User: The target is a RidA family protein from Actinomycetes, and the binder is a 92-residue minibinder.

Target sequence: MRQLLSTNAAGIAAGTVAGNMVFTAASAIDVATMKRVSEADTIKDETRVILQRIERTLAEAGCTLRDLAKVTCFVSEEEHRLDFAAAWRDLLAPGPYPSRAMVRMDLVSDCRVQVDAIAVLPAGEGKDRR

Starting binder: SSPVERFLLRLVDAYVRAIARSPDGAALAARGVSLEEVRAKMRRFVELQVGRHPDAGPQALSNRLDGFALDLIDAPSREAFDATVERYYAQP

Folding the sequences together gives this model.
Amino acid sequence: MRQLLSTNAAGIAAGTVAGNMVFTAASAIDVATMKRVSEADTIKDETRVILQRIERTLAEAGCTLRDLAKVTCFVSEEEHRLDFAAAWRDLLAPGPYPSRAMVRMDLVSDCRVQVDAIAVLPAGEGKDRR
Amino acid sequence: SSPVERFLLRLVDAYVRAIARSPDGAALAARGVSLEEVRAKMRRFVELQVGRHPDAGPQALSNRLDGFALDLIDAPSREAFDATVERYYAQP
């Protein structure tokens, strides 16, 4: 494997780098309280927090949200899909947009959204390859 | 109907419920668009897409439905709403 990104005290990495791929996941959980962070009020706010966390991890690997190639998105209720999709489109505008699958599933605590993500660095052509 | 179509129609119902609970519902009503009409337009779109893409999986078609739903909500006028419907119905 792999370069580990931002390993916490429990030995859990915020992401991993393997070749030209970066693997990461995020929710808006506050591990100190085991509740969503207070900033994650609406689904749109929760999505923003998640993308900010993913972006920070991608930046450690020298890439950005524009390098996302694939995501799997989880919503706790199907009714959250539309607000999530709206936030997703706005926050990642103007793209490129990664391939996306979205599924309903129970999430930790009061989280309503979670995103697993894979980014791919362009071979030898961008400024932030490492 | 096919299992894919049944799944997408359940998403339409979930989306209309979400719109009804949000400011988007009132904004649509202010432009002369009822939630009943939104449901009907989205259901027709699902029918067209499933018919045009009988081998497509639920994730590809739900992503198209998401785009349609968001563009309907974002339409700034009745005329823009109608134009959006026409544009999406004409998609291959």

Where do they meet?

Reply: The site is a helical stretch of the target, where hydrophobic Leu82, Ala85 and Ala86 lie among charged residues, plus a strand running from Arg100 to Met102. The binder approaches with helices 1 and 4. All structures and outcomes here are computational predictions, not experimental measurements.

User: Can mutating binder aspartate 74 to arginine be regarded as beneficial for engaging the target?

Reply: Yes, it is predicted to be beneficial, and this candidate becomes the running best. On helix 4, Asp74 forms a salt bridge with target Arg89, whereas arginine pairs with target Asp90. That pairing apparently outweighs both the like charge of nearby Arg89 and some lost packing by binder Tyr15 and Leu70.

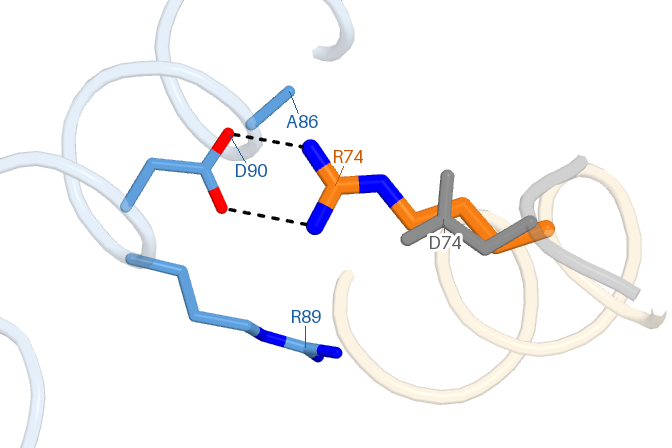
Aspartate 74 to arginine, with the old side chain gray, the new one orange, and target Ala86, Arg89 and Asp90 blue. In every panel, a dashed line is a polar contact in that particular model; the text follows the consensus of the predictions, so the two can differ.

User: Is binding preserved with phenylalanine 7 to tyrosine, proline 23 to phenylalanine, asparagine 63 to glutamate and arginine 74 to aspartate?

Reply: No, predicted binding is greatly reduced. Binder position 7 only grazes the target, 23 makes no lasting contact, and 63 trades a backbone hydrogen bond with target Arg100 for a salt bridge. Position 74 gives up target Asp90 for Arg89, undoing the earlier gain, which probably explains part of the loss.

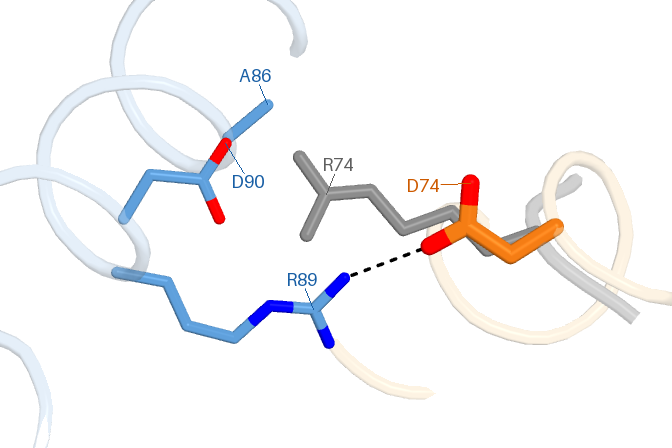
Arginine 74 to aspartate, beside target Ala86, Arg89 and Asp90.

User: Is asparagine 63 to glutamine with aspartate 66 to glutamate an upgrade or a downgrade?

Reply: A predicted upgrade, and both mutations join the running best. These helix 4 residues each grow by a methylene and keep their hold on target Arg100, Gln63 through its backbone and Glu66 through a salt bridge. Glu66 also rests against target Ala85, while binder Tyr15 and Leu70 regain target Leu82. Longer reach may seat the helix better, though neither mutation can be credited alone.

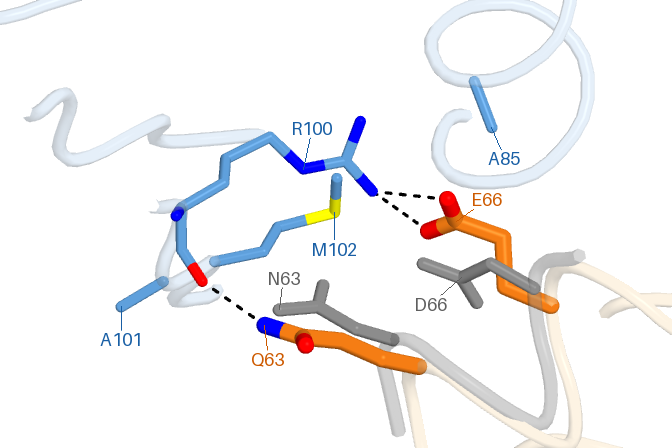
Aspartate 66 to glutamate and asparagine 63 to glutamine, with target Ala85 and Arg100 to Met102.

User: Can leucine 11 to tyrosine with arginine 74 to methionine be considered beneficial?

Reply: No, the pair is predicted to be highly detrimental. In the running best, Leu11 on helix 1 lies against target Glu78 and Arg81, and binder Arg74 pairs with target Asp90. Tyrosine may fit poorly, and methionine cannot form a salt bridge, but the candidate has no reliable placement in which to check either idea.

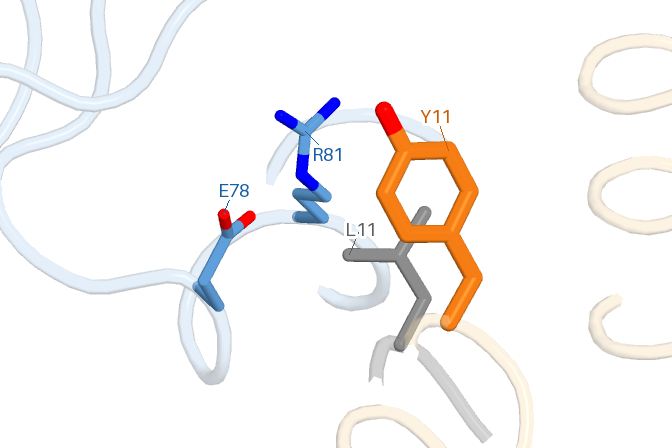
Leucine 11 to tyrosine, near target Glu78 and Arg81.

User: Does binding survive alanine 14 to histidine, alanine 18 to tyrosine, isoleucine 19 to methionine and arginine 21 to asparagine?

Reply: It is expected to fall sharply. Along helix 1, His14 adds a hydrogen bond to target Glu79, and Tyr18 meets target Leu82 and Asp83. However, binder Met19 only brushes the Leu82 that isoleucine covers, and Asn21 loses a faint contact with Glu79. Larger side chains in place of the alanines may keep the helix from settling closely.

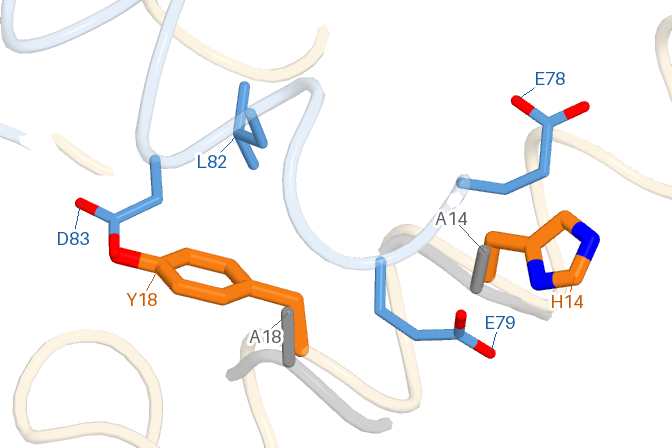
Alanine 14 to histidine and alanine 18 to tyrosine, with target Glu78, Glu79, Leu82 and Asp83.

User: Is combining leucine 11 to glycine, arginine 17 to asparagine, alanine 18 to threonine and aspartate 71 to leucine an upgrade or a downgrade?

Reply: A large predicted downgrade, with no dependable bound arrangement. Glycine removes the packing side chain of binder Leu11 and tends to loosen helices. The charges that pair binder Arg17 with target Glu79, and binder Asp71 with target Arg89, also disappear. Any of these could contribute.

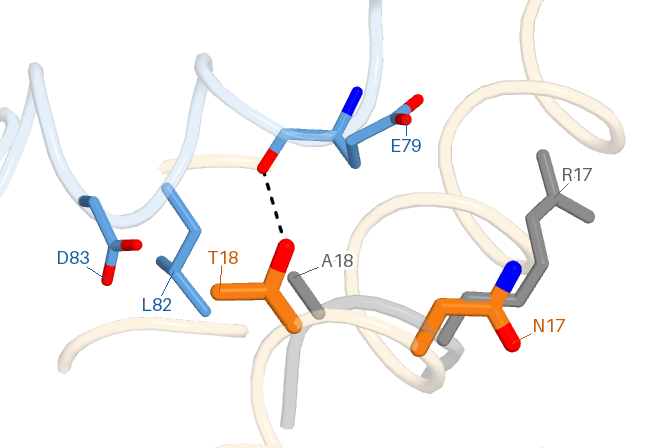
Alanine 18 to threonine and arginine 17 to asparagine, near target Glu79, Leu82 and Asp83.

User: Does engagement benefit from arginine 17 to asparagine, arginine 21 to lysine, aspartate 71 to serine and isoleucine 73 to tyrosine?

Reply: No, the computed effect is detrimental. Binder Asn17 still touches target Glu79 but forms no salt bridge, and Ser71 lets go of target Arg89. Binder Lys21 makes no stable contact, while Tyr73 meets target Leu82 as isoleucine does. The lost charge pairs are a plausible cause.

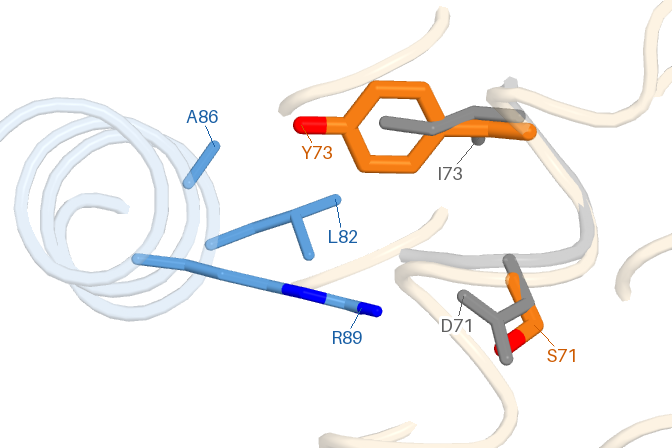
Isoleucine 73 to tyrosine and aspartate 71 to serine, with target Leu82, Ala86 and Arg89.

User: Is binding preserved with isoleucine 19 to lysine alone?

Reply: No, modelled binding is much reduced. The helix 1 lysine still lies against target Leu82 and adds a salt bridge to target Asp83, while binder Arg17 loses its packing against target Glu79. These contacts do not readily explain so large a drop.

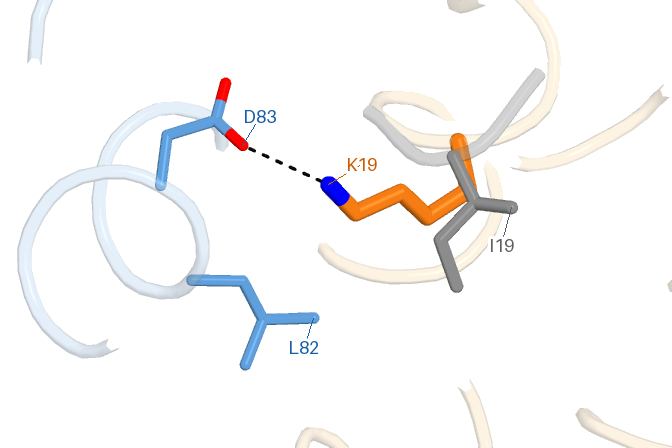
Isoleucine 19 to lysine, beside target Leu82 and Asp83.

User: Is tyrosine 15 to glutamine with isoleucine 19 to phenylalanine a step up or down?

Reply: A long step down in the predictions, leaving the binder's position uncertain. In the running best, Tyr15 covers target Arg81 and Leu82, and binder Ile19 also meets Leu82. Removing one ring and adding another a turn away may spoil the fit around that leucine.

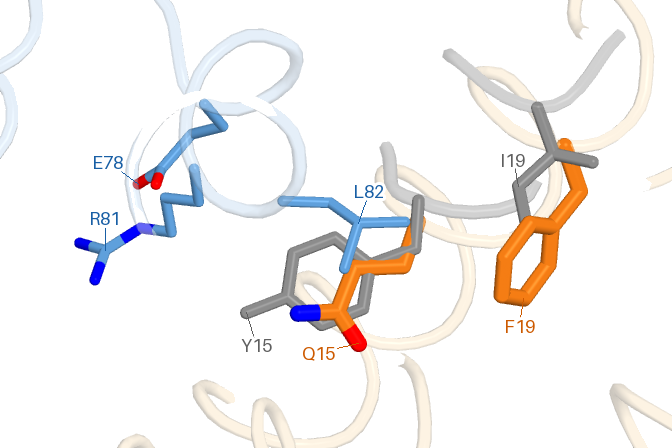
Tyrosine 15 to glutamine and isoleucine 19 to phenylalanine, near target Glu78, Arg81 and Leu82.

User: Can leucine 70 to isoleucine be regarded as beneficial?

Reply: No, it is predicted to be essentially inconsequential, so the running best keeps leucine. On helix 4, isoleucine retains target Ala85, Ala86 and Arg89 but loses Leu82. This patch seems to accept either hydrophobic shape.

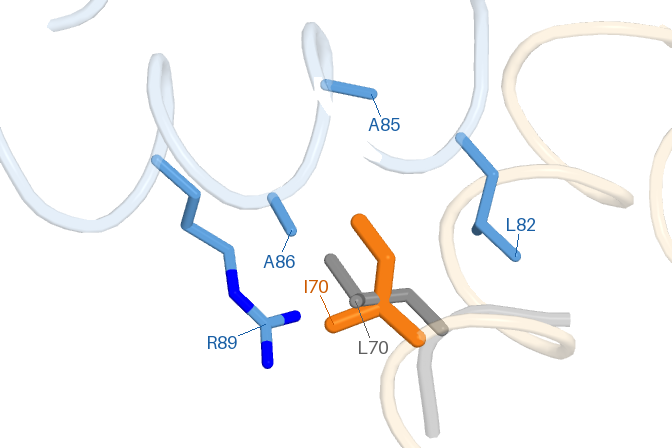
Leucine 70 to isoleucine, with target Leu82, Ala85, Ala86 and Arg89.

User: Is binding preserved in the glutamate 66 to glutamine candidate?

Reply: No, it is predicted to drop steeply. Glutamine still sits against target Ala85, but the salt bridge to target Arg100 becomes a hydrogen bond, and binder Arg17 loses packing with target Glu79. Since the two side chains are nearly the same size, negative charge is probably what matters here.

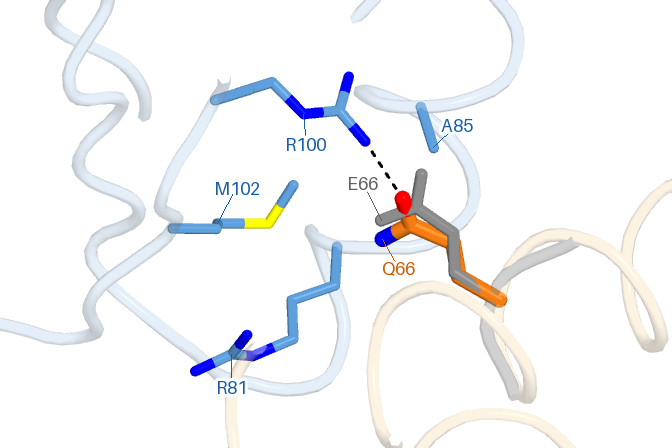
Glutamate 66 to glutamine, among target Arg81, Ala85, Arg100 and Met102.

User: Is alanine 18 to asparagine with glutamine 59 to methionine an upgrade or a downgrade?

Reply: A modelled downgrade. Binder Asn18 gains hydrogen bonds to target Asp83 and the Glu79 backbone. On helix 4, Met59 stays against target Ala101 but loses glutamine's hydrogen bond to the target's Met102 backbone. That loss, or the extra bulk at binder position 18, may outweigh the new bonds.

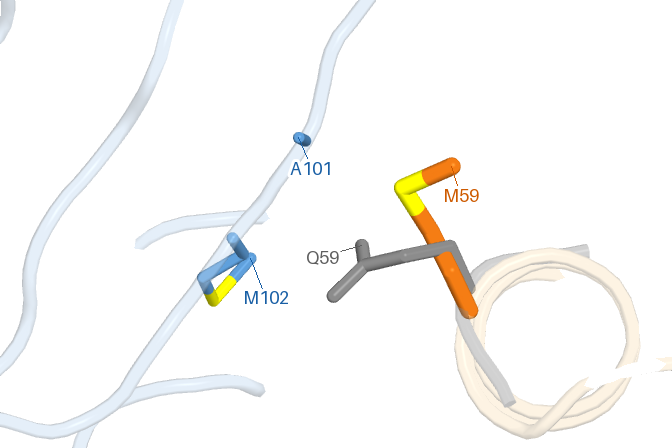
Glutamine 59 to methionine, beside target Ala101 and Met102.

User: Can leucine 9 to tyrosine, isoleucine 19 to lysine, aspartate 55 to phenylalanine and leucine 70 to isoleucine together be called beneficial?

Reply: Yes, they are predicted to be beneficial, and all four enter the running best. Binder Lys19 exchanges packing against target Leu82 for a salt bridge with target Asp83, and Ile70 keeps all of leucine's partners. Binder Ala18 and Ala69 now nestle against target Glu79 and Leu82 respectively, although binder Asp24 nears the like-charged Asp83.

Neither Tyr9 on helix 1 nor Phe55 in a binder loop touches the target consistently. Yet Lys19 alone fares badly and Ile70 alone is neutral, so these outlying mutations may alter how the helices sit. The contacts leave that unresolved.

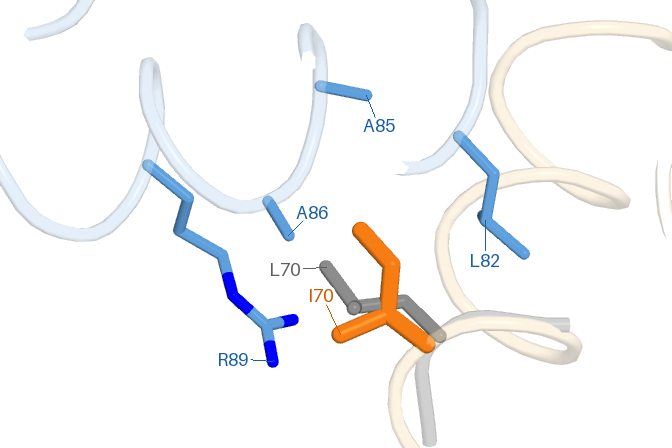
Leucine 70 to isoleucine, among target Leu82, Ala85, Ala86 and Arg89.

User: Is binding preserved with alanine 18 to leucine?

Reply: No, expected binding is greatly reduced, and no trustworthy bound structure emerges. Binder Ala18 sits directly against target Glu79, where leucine probably lacks room. That fits the losses of the earlier candidates carrying tyrosine, threonine or asparagine here.

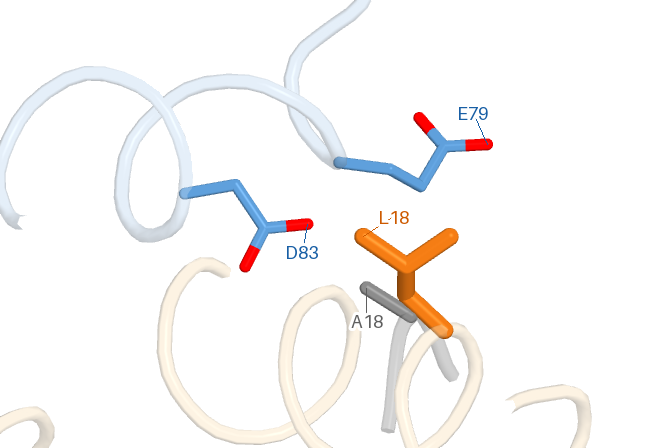
Alanine 18 to leucine, near target Glu79 and Asp83.

User: Do leucine 11 to glutamate, arginine 17 to threonine, isoleucine 70 to proline and arginine 74 to proline make an upgrade or a downgrade?

Reply: A severe predicted downgrade, too uncertain in placement to read new contacts. The prolines probably disrupt helix 4 where it meets the target from Leu82 to Asp90. The arginines that pair with target Glu79 and Asp90 are also gone, as is the leucine beside target Arg81.

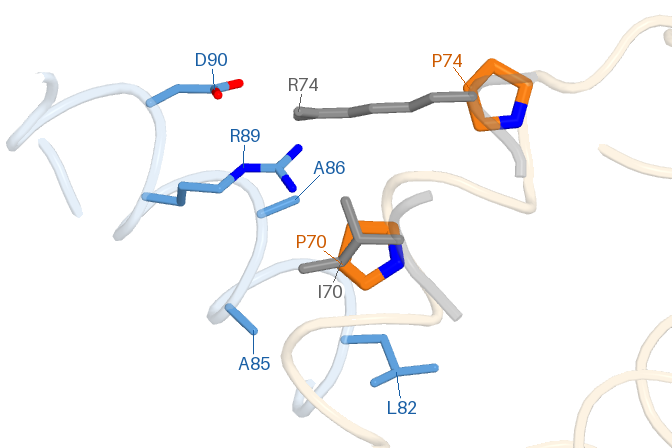
Isoleucine 70 to proline and arginine 74 to proline, with target Leu82, Ala85, Ala86, Arg89 and Asp90.

User: Does engagement benefit from lysine 19 to isoleucine, isoleucine 70 to leucine, isoleucine 73 to leucine and arginine 74 to glutamate?

Reply: No, the predicted effect is detrimental. Binder Ile19 and Leu73 gain packing with target Leu82, and Leu70 keeps the same partners, but binder Ala18 and Ala69 lose their packing. Glu74 pairs with target Arg89, while the salt bridges to target Asp83 and Asp90 vanish. Giving up those acidic partners may be the cost.

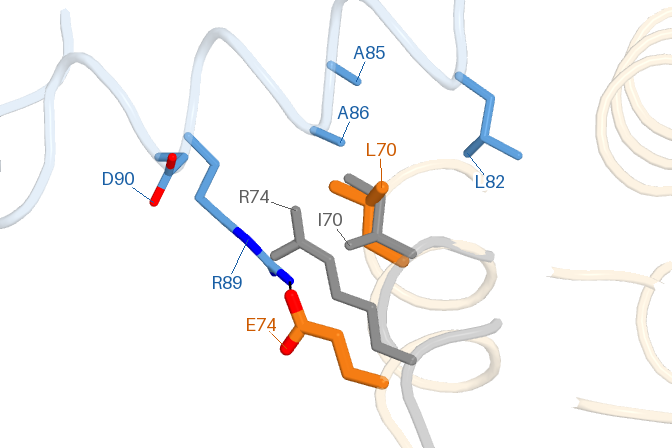
Isoleucine 70 to leucine and arginine 74 to glutamate, with target Leu82, Ala85, Ala86, Arg89 and Asp90.

User: Which design is best overall?

Reply: The one carrying leucine 9 to tyrosine, isoleucine 19 to lysine, aspartate 55 to phenylalanine, asparagine 63 to glutamine, aspartate 66 to glutamate, leucine 70 to isoleucine and aspartate 74 to arginine. It is predicted to bind far better than the start, with a confidently modelled interface.

Final binder: SSPVERFLYRLVDAYVRAKARSPDGAALAARGVSLEEVRAKMRRFVELQVGRHPFAGPQALSQRLEGFAIDLIRAPSREAFDATVERYYAQP

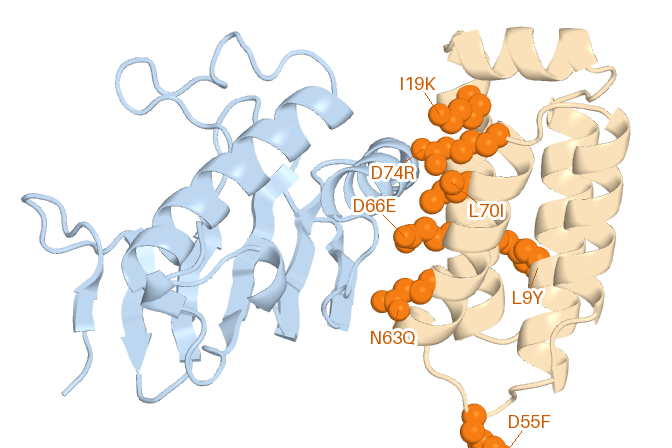
The whole final complex, with the target pale blue, the binder pale orange and side chains that differ from the start as orange spheres.

User: What does this target want from a binder?

Reply: The predictions favor a close hydrophobic center bordered by matched charges. Binder Tyr15, Ala69 and leucine or isoleucine at 70 cover the patch around target Leu82. Helix 1 does best with leucine at 11, against target Arg81, and with alanine at 14 and especially 18, against target Glu79.

Around that center, they favor glutamate at binder position 66 for target Arg100 and arginine at 74 for target Asp90, both supported by single mutations. Combined mutations suggest keeping binder Arg17 for target Glu79, binder Asp71 for target Arg89, and glutamines at 59 and 63 to hydrogen bond with the target strand's backbone.

They disfavor bulk at binder position 18, loss of charge at 66 and, probably, prolines within helix 4. An added salt bridge is no guarantee of improvement: lysine at 19 reaches target Asp83 in both candidates that introduce it, yet is favored only alongside other mutations.